# Nanobody variants against McjB

The target is the microcin J25-processing protein McjB C-terminal domain-containing protein from Francisellaceae.

Target sequence: MIIQKVYRKLRTATKMPLKKKVWFIILYPISGIGRFASLVLSLKKIFWYLGYTHGNAQLCIPASEEQLILAYKISKTATLVSKYVPWESKCLIDAIMVKTLLKYYKIPYVIHIGMIKTNEENKPFMGHAWVKVADQIVIGGDGQGCKNYSINCTITSINFKTKA

Starting nanobody, numbered sequentially rather than by an antibody scheme: EVQLVESGGGLVQAGGSLRLSCAASGFSVSDALLDWYRQAPGKQRVVVASIDPLDRTYYSNSVKGRFTISRDNAKNTVYLQMNSLKPEDTAVYYCAALVLDLTRPIERYWGQGTQVTVSS

All structures and binding changes described here are computational predictions, not experimental observations.

## L to A at position 54, I to P at position 106

The first candidate changes L to A at position 54 in CDR2 and I to P at position 106 in CDR3, and it is a far better predicted binder than the start. The shorter A54 still rests against target K44 and W48 but no longer reaches F47. P106 keeps both the packing and the backbone hydrogen bond with target G127.

Elsewhere, binder D31, R56 and P105 gain packing against target L43, W48 and M126, respectively, while binder D52 loses its hydrogen bond to target T53. Proline may stiffen CDR3 in a useful shape, and alanine may let CDR2 settle more comfortably, but their contributions cannot be separated. Both are carried forward into the reference, the best design so far.

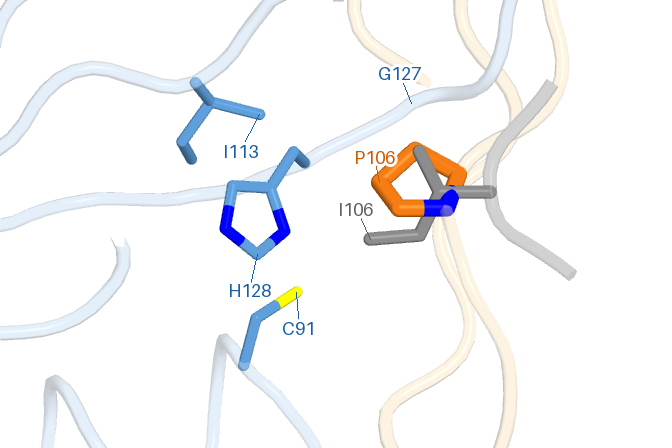
I to P at position 106, with the old side chain in gray, the new one in orange, and target C91, I113, G127 and H128 in blue. Dashes in these pictures mark polar contacts in a single prediction; only those that persist from model to model count as bonds in the text.

## L to F at position 33

Changing L to F at position 33 in CDR1 is predicted to destabilize the complex greatly. In the reference, L33 sits against a hydrophobic patch formed by target F47, I113 and C153. With phenylalanine, the nanobody has no reliable placement. The ring is also hydrophobic, so its bulk and rigid shape are the likelier problems.

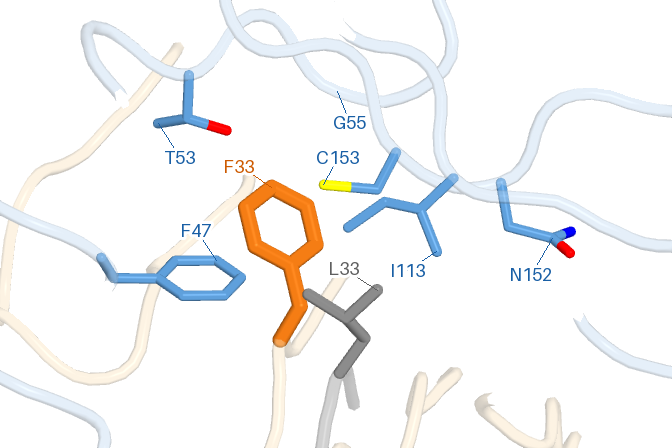
L to F at position 33, shown with target residues including F47, I113 and C153.

## S to D at position 30, L to W at position 98

Pairing S to D at position 30 with L to W at position 98 gives a candidate that is far inferior to the reference by the score. Binder S30 in CDR1 only grazes target L43, while binder L98 in CDR3 lies against target G114 and N152.

The candidate's binding arrangement is uncertain. Tryptophan may be too large for a site so near the target backbone, or aspartate may bring an unwelcome charge to a nonpolar surface.

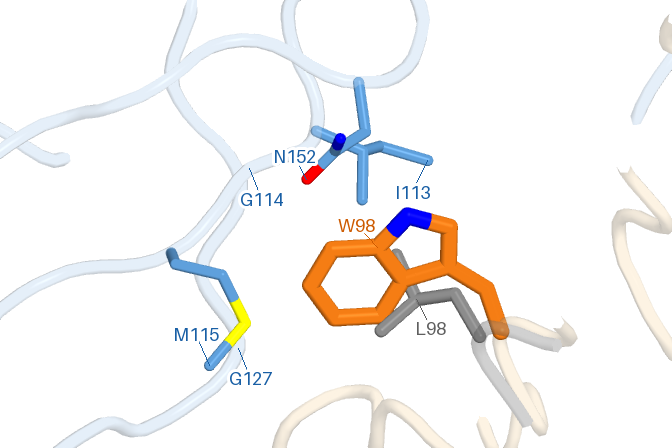
L to W at position 98, with target I113, G114, M115, G127 and N152.

## D to W at position 52, L to V at position 102

A much poorer predicted binder results from D to W at position 52 together with L to V at position 102. In the reference, D52 in CDR2 touches target F47, and L102 in CDR3 nestles among the target's helical residues S38, I46, L92 and I93.

No dependable structure emerges for the mutated complex. Plausibly, tryptophan crowds one site while valine underfills the other, though either could account for the loss.

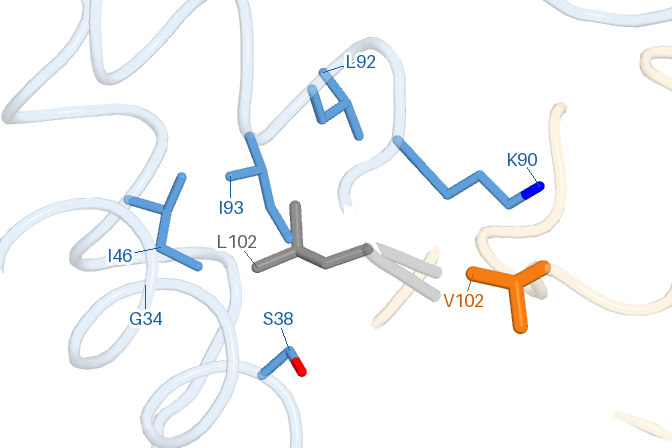
L to V at position 102, overlaid on the reference pose, with target residues including S38, I46, L92 and I93.

## L to I at position 102

On its own, L to I at position 102 is predicted to destabilize the complex. Isoleucine keeps contact with target S38 and I93 but gives up I46 and L92. The two side chains have the same size and similar hydrophobicity, but isoleucine branches closer to the backbone. This suggests that the site rewards leucine's particular shape.

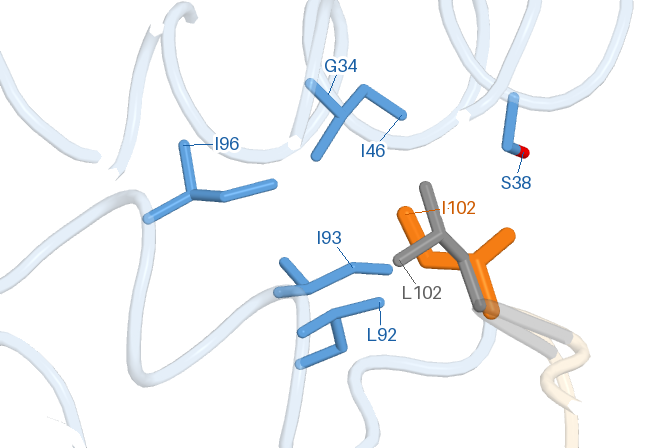
L to I at position 102, among target G34, S38, I46, L92, I93 and I96.

## L to Y at position 102

With L to Y at position 102, the candidate is inferior to the reference by the score. Tyrosine retains target S38 and L92 and reaches L43, but loses I46 and I93. A long, flat ring with a polar tip seems to match these aliphatic side chains less well than leucine does, even with a new neighbor to lean on.

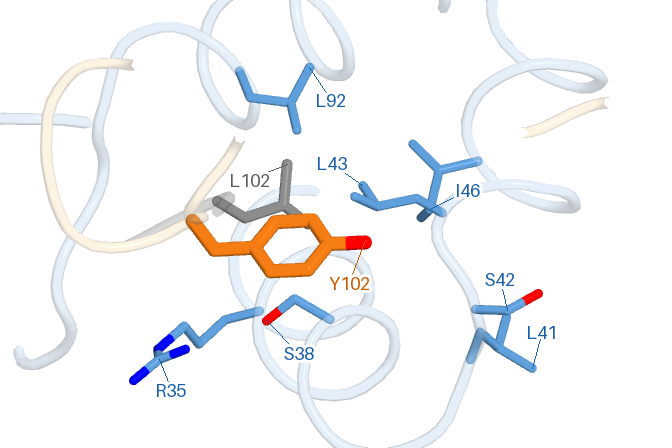
L to Y at position 102, with target residues including S38, L43, I46 and L92.

## P to A at position 53

The mutation P to A at position 53 in CDR2 makes a far poorer predicted binder. The reference proline presses against target L43 and F47, whereas the alanine candidate cannot be positioned with confidence. Alanine offers less nonpolar surface and frees the backbone, so both packing and loop shape may suffer.

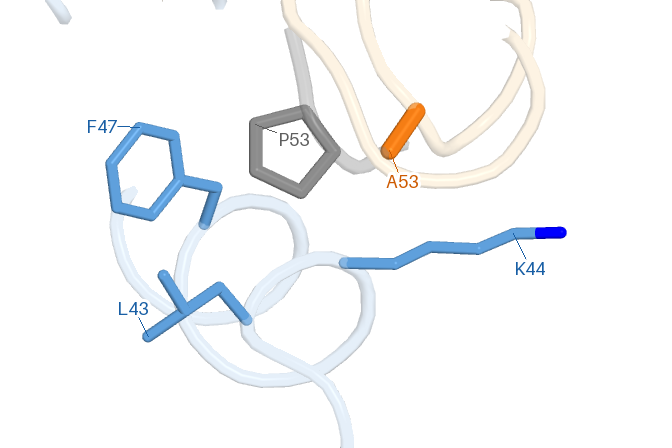
P to A at position 53, beside target L43, K44 and F47.

## P to D at position 106, E to D at position 107

Together, P to D at position 106 and E to D at position 107 are predicted to destabilize the complex severely. Binder P106 lies on target G127, and their backbones share a hydrogen bond. Binder E107 makes only glancing contact with target K123.

The candidate has no trustworthy pose from which to read new contacts. Trading a rigid ring for a charged side chain could disturb the backbone pairing, but an effect of shortening residue 107 cannot be excluded.

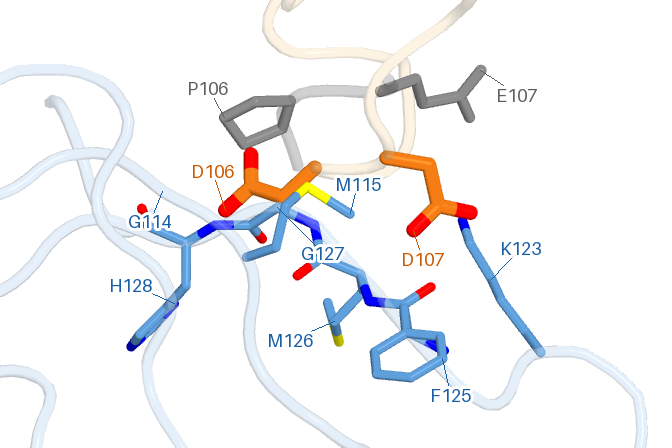
P to D at position 106 and E to D at position 107, overlaid on the reference pose, with target residues including K123, M126, G127 and H128.

## S to G at position 30, A to G at position 54

This candidate carries S to G at position 30 and A to G at position 54, and by the score it is far inferior. In the reference, S30 brushes target L43, and the methyl group of A54 meets target K44 and W48. With both side chains gone, the placement becomes uncertain. Lost packing is one possible cause, and added flexibility in CDR1 or CDR2 is another.

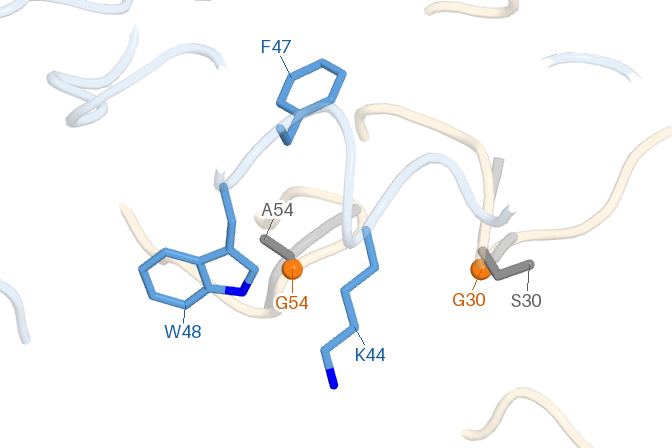
A to G at position 54 and S to G at position 30, overlaid on the reference pose, with target K44, F47 and W48.

## D to R at position 55

Switching D to R at position 55 in CDR2 yields a much poorer predicted binder. The aspartate is just within reach of target K44, while the arginine forms no consistent contact with the target. So faint a contact hardly explains so large a loss. Electrostatics might, since the mutation turns a negative charge near a lysine into a positive one.

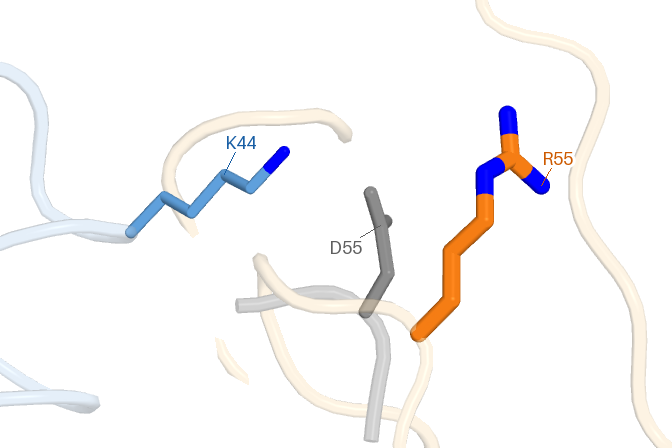
D to R at position 55, shown with target K44.

## A to F at position 54, Y to Q at position 58

Combining A to F at position 54 with Y to Q at position 58 is predicted to destabilize the complex strongly. In the reference, A54 contacts target K44 and W48, and binder Y58 covers target G55.

The candidate docks differently: its F54 meets target Y72, S75 and K76, and its Q58 skims target D135, Q136 and I137. The move suggests that the altered CDR2 no longer suits the original site, though neither mutation can be blamed alone.

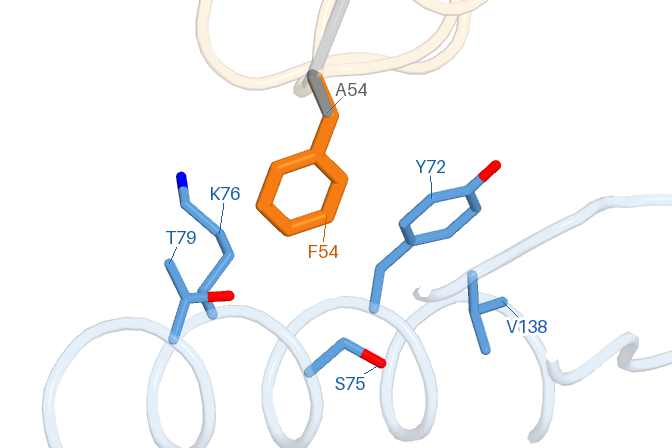
A to F at position 54, with the reference binder laid onto the new pose near target Y72, S75, K76, T79 and V138.

## P to W at position 53

The candidate with P to W at position 53 is far inferior by the score. Proline's contacts with target L43 and F47 give way to a complex with no well-defined arrangement. Since both small alanine and large tryptophan fare badly, the position probably depends on proline's compact ring or backbone constraint more than on sheer hydrophobic area.

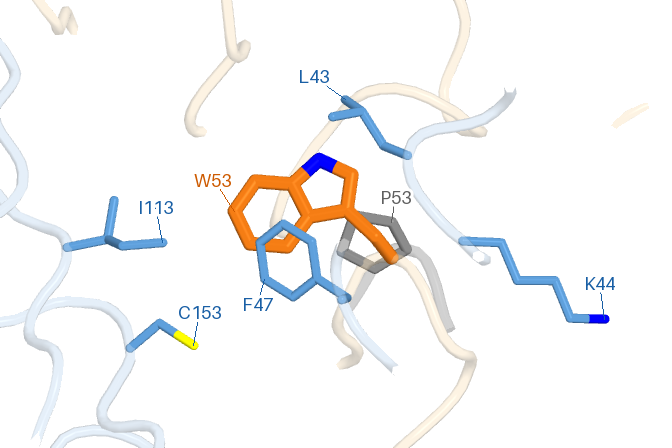
P to W at position 53, overlaid on the reference pose, with target L43, K44, F47, I113 and C153.

## Y to R at position 58, R to H at position 108

Mutating Y to R at position 58 and R to H at position 108 leaves predicted binding about the same. Binder R58 keeps contact with target G55 and adds H54. In CDR3, H108 still lies against target M115 but lacks the arginine's hydrogen bond to target N152. Binder D55 also gains a salt bridge with target K44.

These gains and losses may cancel, or each may matter little. Neither mutation is carried forward.

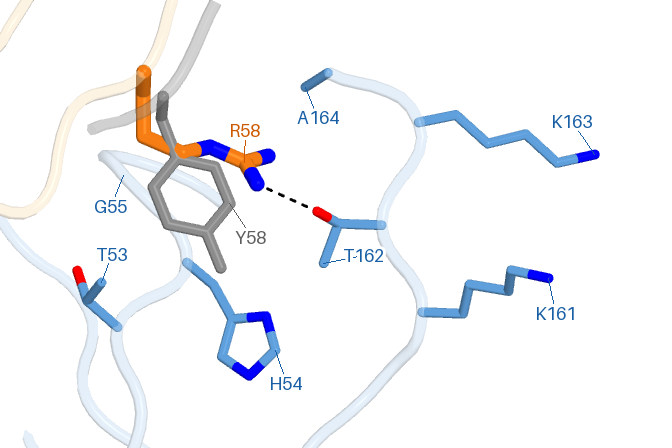
Y to R at position 58, with target residues including T53, H54 and G55.

## Y to A at position 59, L to Y at position 102

When Y to A at position 59 accompanies L to Y at position 102, the result is a far poorer predicted binder. Neither tyrosine nor alanine at 59 holds a steady contact with the target. Binder Y102 touches target S38 and L43, losing leucine's contacts with I46, L92 and I93.

Other contacts shift too. Binder V47 meets target N56 and binder R108 hydrogen bonds to target S150, while binder D31 and P105 lose their packing against target L43 and M126. The penalty exceeds that of the position 102 mutation alone, so Y59 may help indirectly, perhaps by supporting CDR2.

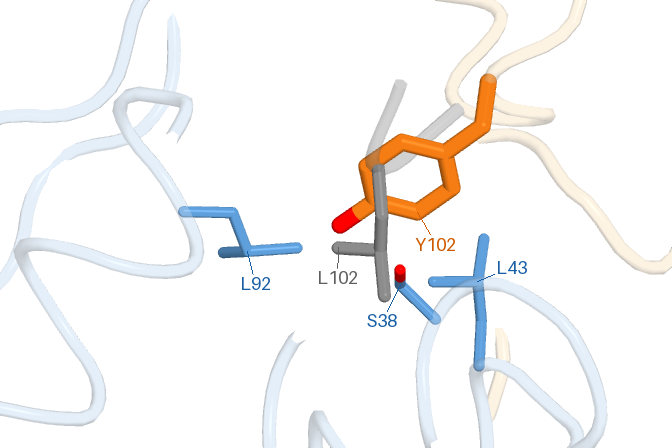
L to Y at position 102, with the reference binder laid onto the new pose beside target S38, L43 and L92.

## Y to M at position 58

The single mutation Y to M at position 58 is predicted to destabilize the complex greatly. Tyrosine lies over target G55, while methionine leaves the binding mode unresolved. Arginine is tolerated here, at least alongside H108, so an aromatic ring does not appear essential. Tyrosine and arginine both offer a flat group and a polar end, which may suit this target strand better than methionine does.

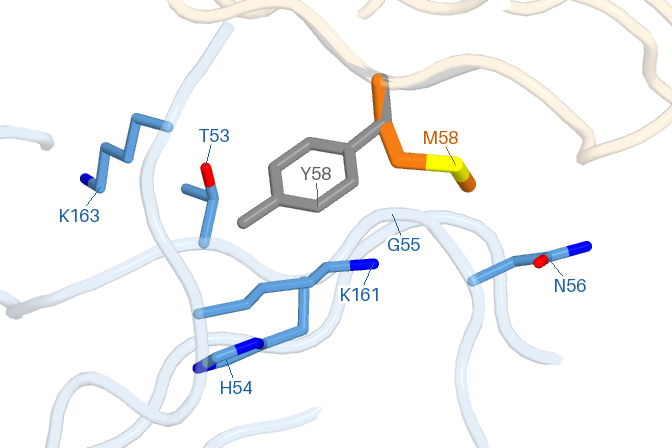
Y to M at position 58, overlaid on the reference pose, with target residues including T53, H54, G55 and N56.

## P to F at position 53, R to Y at position 108

With P to F at position 53 and R to Y at position 108, the candidate is markedly inferior by the score. In the reference, P53 engages target L43 and F47, and binder R108 rests on target M115 while hydrogen bonding to target N152.

The candidate finds no convincing pose. Losing the proline could be enough, given the other results at 53, so little can be inferred about tyrosine at 108.

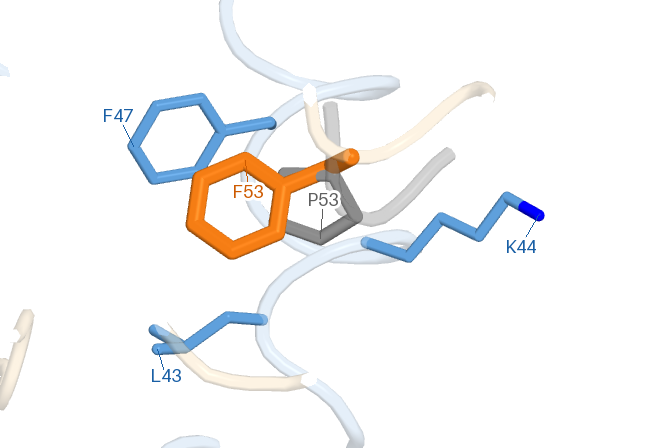
P to F at position 53, next to target L43, K44 and F47.

## D to S at position 101

Changing D to S at position 101 in CDR3 produces a better predicted binder. The aspartate has no lasting contact with the target, and the serine only lightly touches target L92. Nearby, however, binder L102 gains packing against target G34, and binder P106 against target H128.

The benefit therefore looks indirect: a small, neutral residue may let the loop settle closer to a largely nonpolar surface. This candidate becomes the reference.

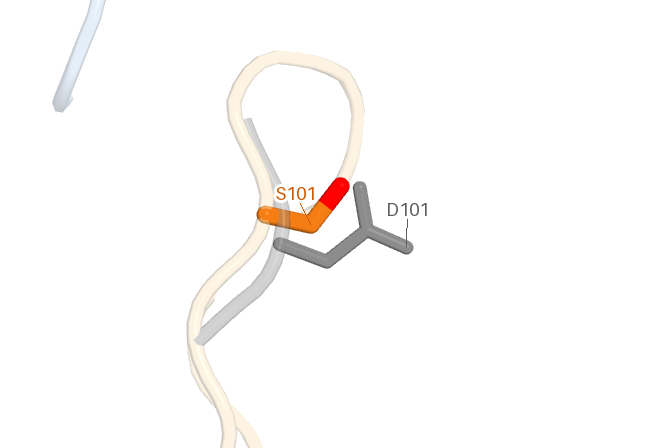
D to S at position 101, with no target residue near enough to be drawn.

## L to A at 54, D to S at 101 and I to P at 106 together

The best design overall carries L to A at position 54, D to S at position 101 and I to P at position 106. It is a far better predicted binder than the start, and its interface is modelled with confidence.

Final sequence: EVQLVESGGGLVQAGGSLRLSCAASGFSVSDALLDWYRQAPGKQRVVVASIDPADRTYYSNSVKGRFTISRDNAKNTVYLQMNSLKPEDTAVYYCAALVLSLTRPPERYWGQGTQVTVSS

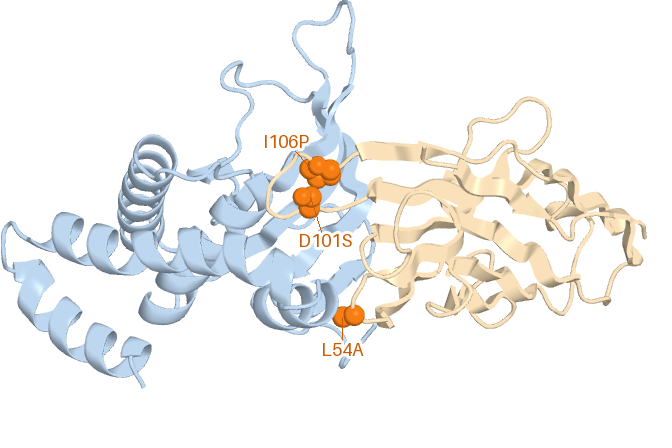
The whole final complex, with the target in pale blue, the binder in pale orange and the side chains that differ from the start as orange spheres.

## What this target wants from a binder

The predictions favor compact nonpolar side chains around target L43 and F47, supplied by binder L33, P53 and L100. Leucine is preferred to phenylalanine at 33, and every candidate lacking proline at 53 fares much worse. Nearby, the favored CDR2 has a small alanine at 54 against target W48, aspartate rather than arginine at 55, and R56 hydrogen bonding to the backbone of target F47 and G51. Position 58 appears to suit a flat side chain with a polar end.

In CDR3, the predictions favor leucine at 102 against target I46, L92 and I93, with a small, neutral serine at 101. The best design also has leucine at 98, proline at 106 pairing with the backbone of target G127, and arginine at 108 reaching target M115 and N152, although these positions are varied only in pairs.

The changes to avoid, by these predictions, are aromatic rings in place of fitted leucines or proline, branching near the backbone at 102, and methionine at 58. Paired glycines at 30 and 54, paired aspartates at 106 and 107, and removal of binder Y59 also look risky.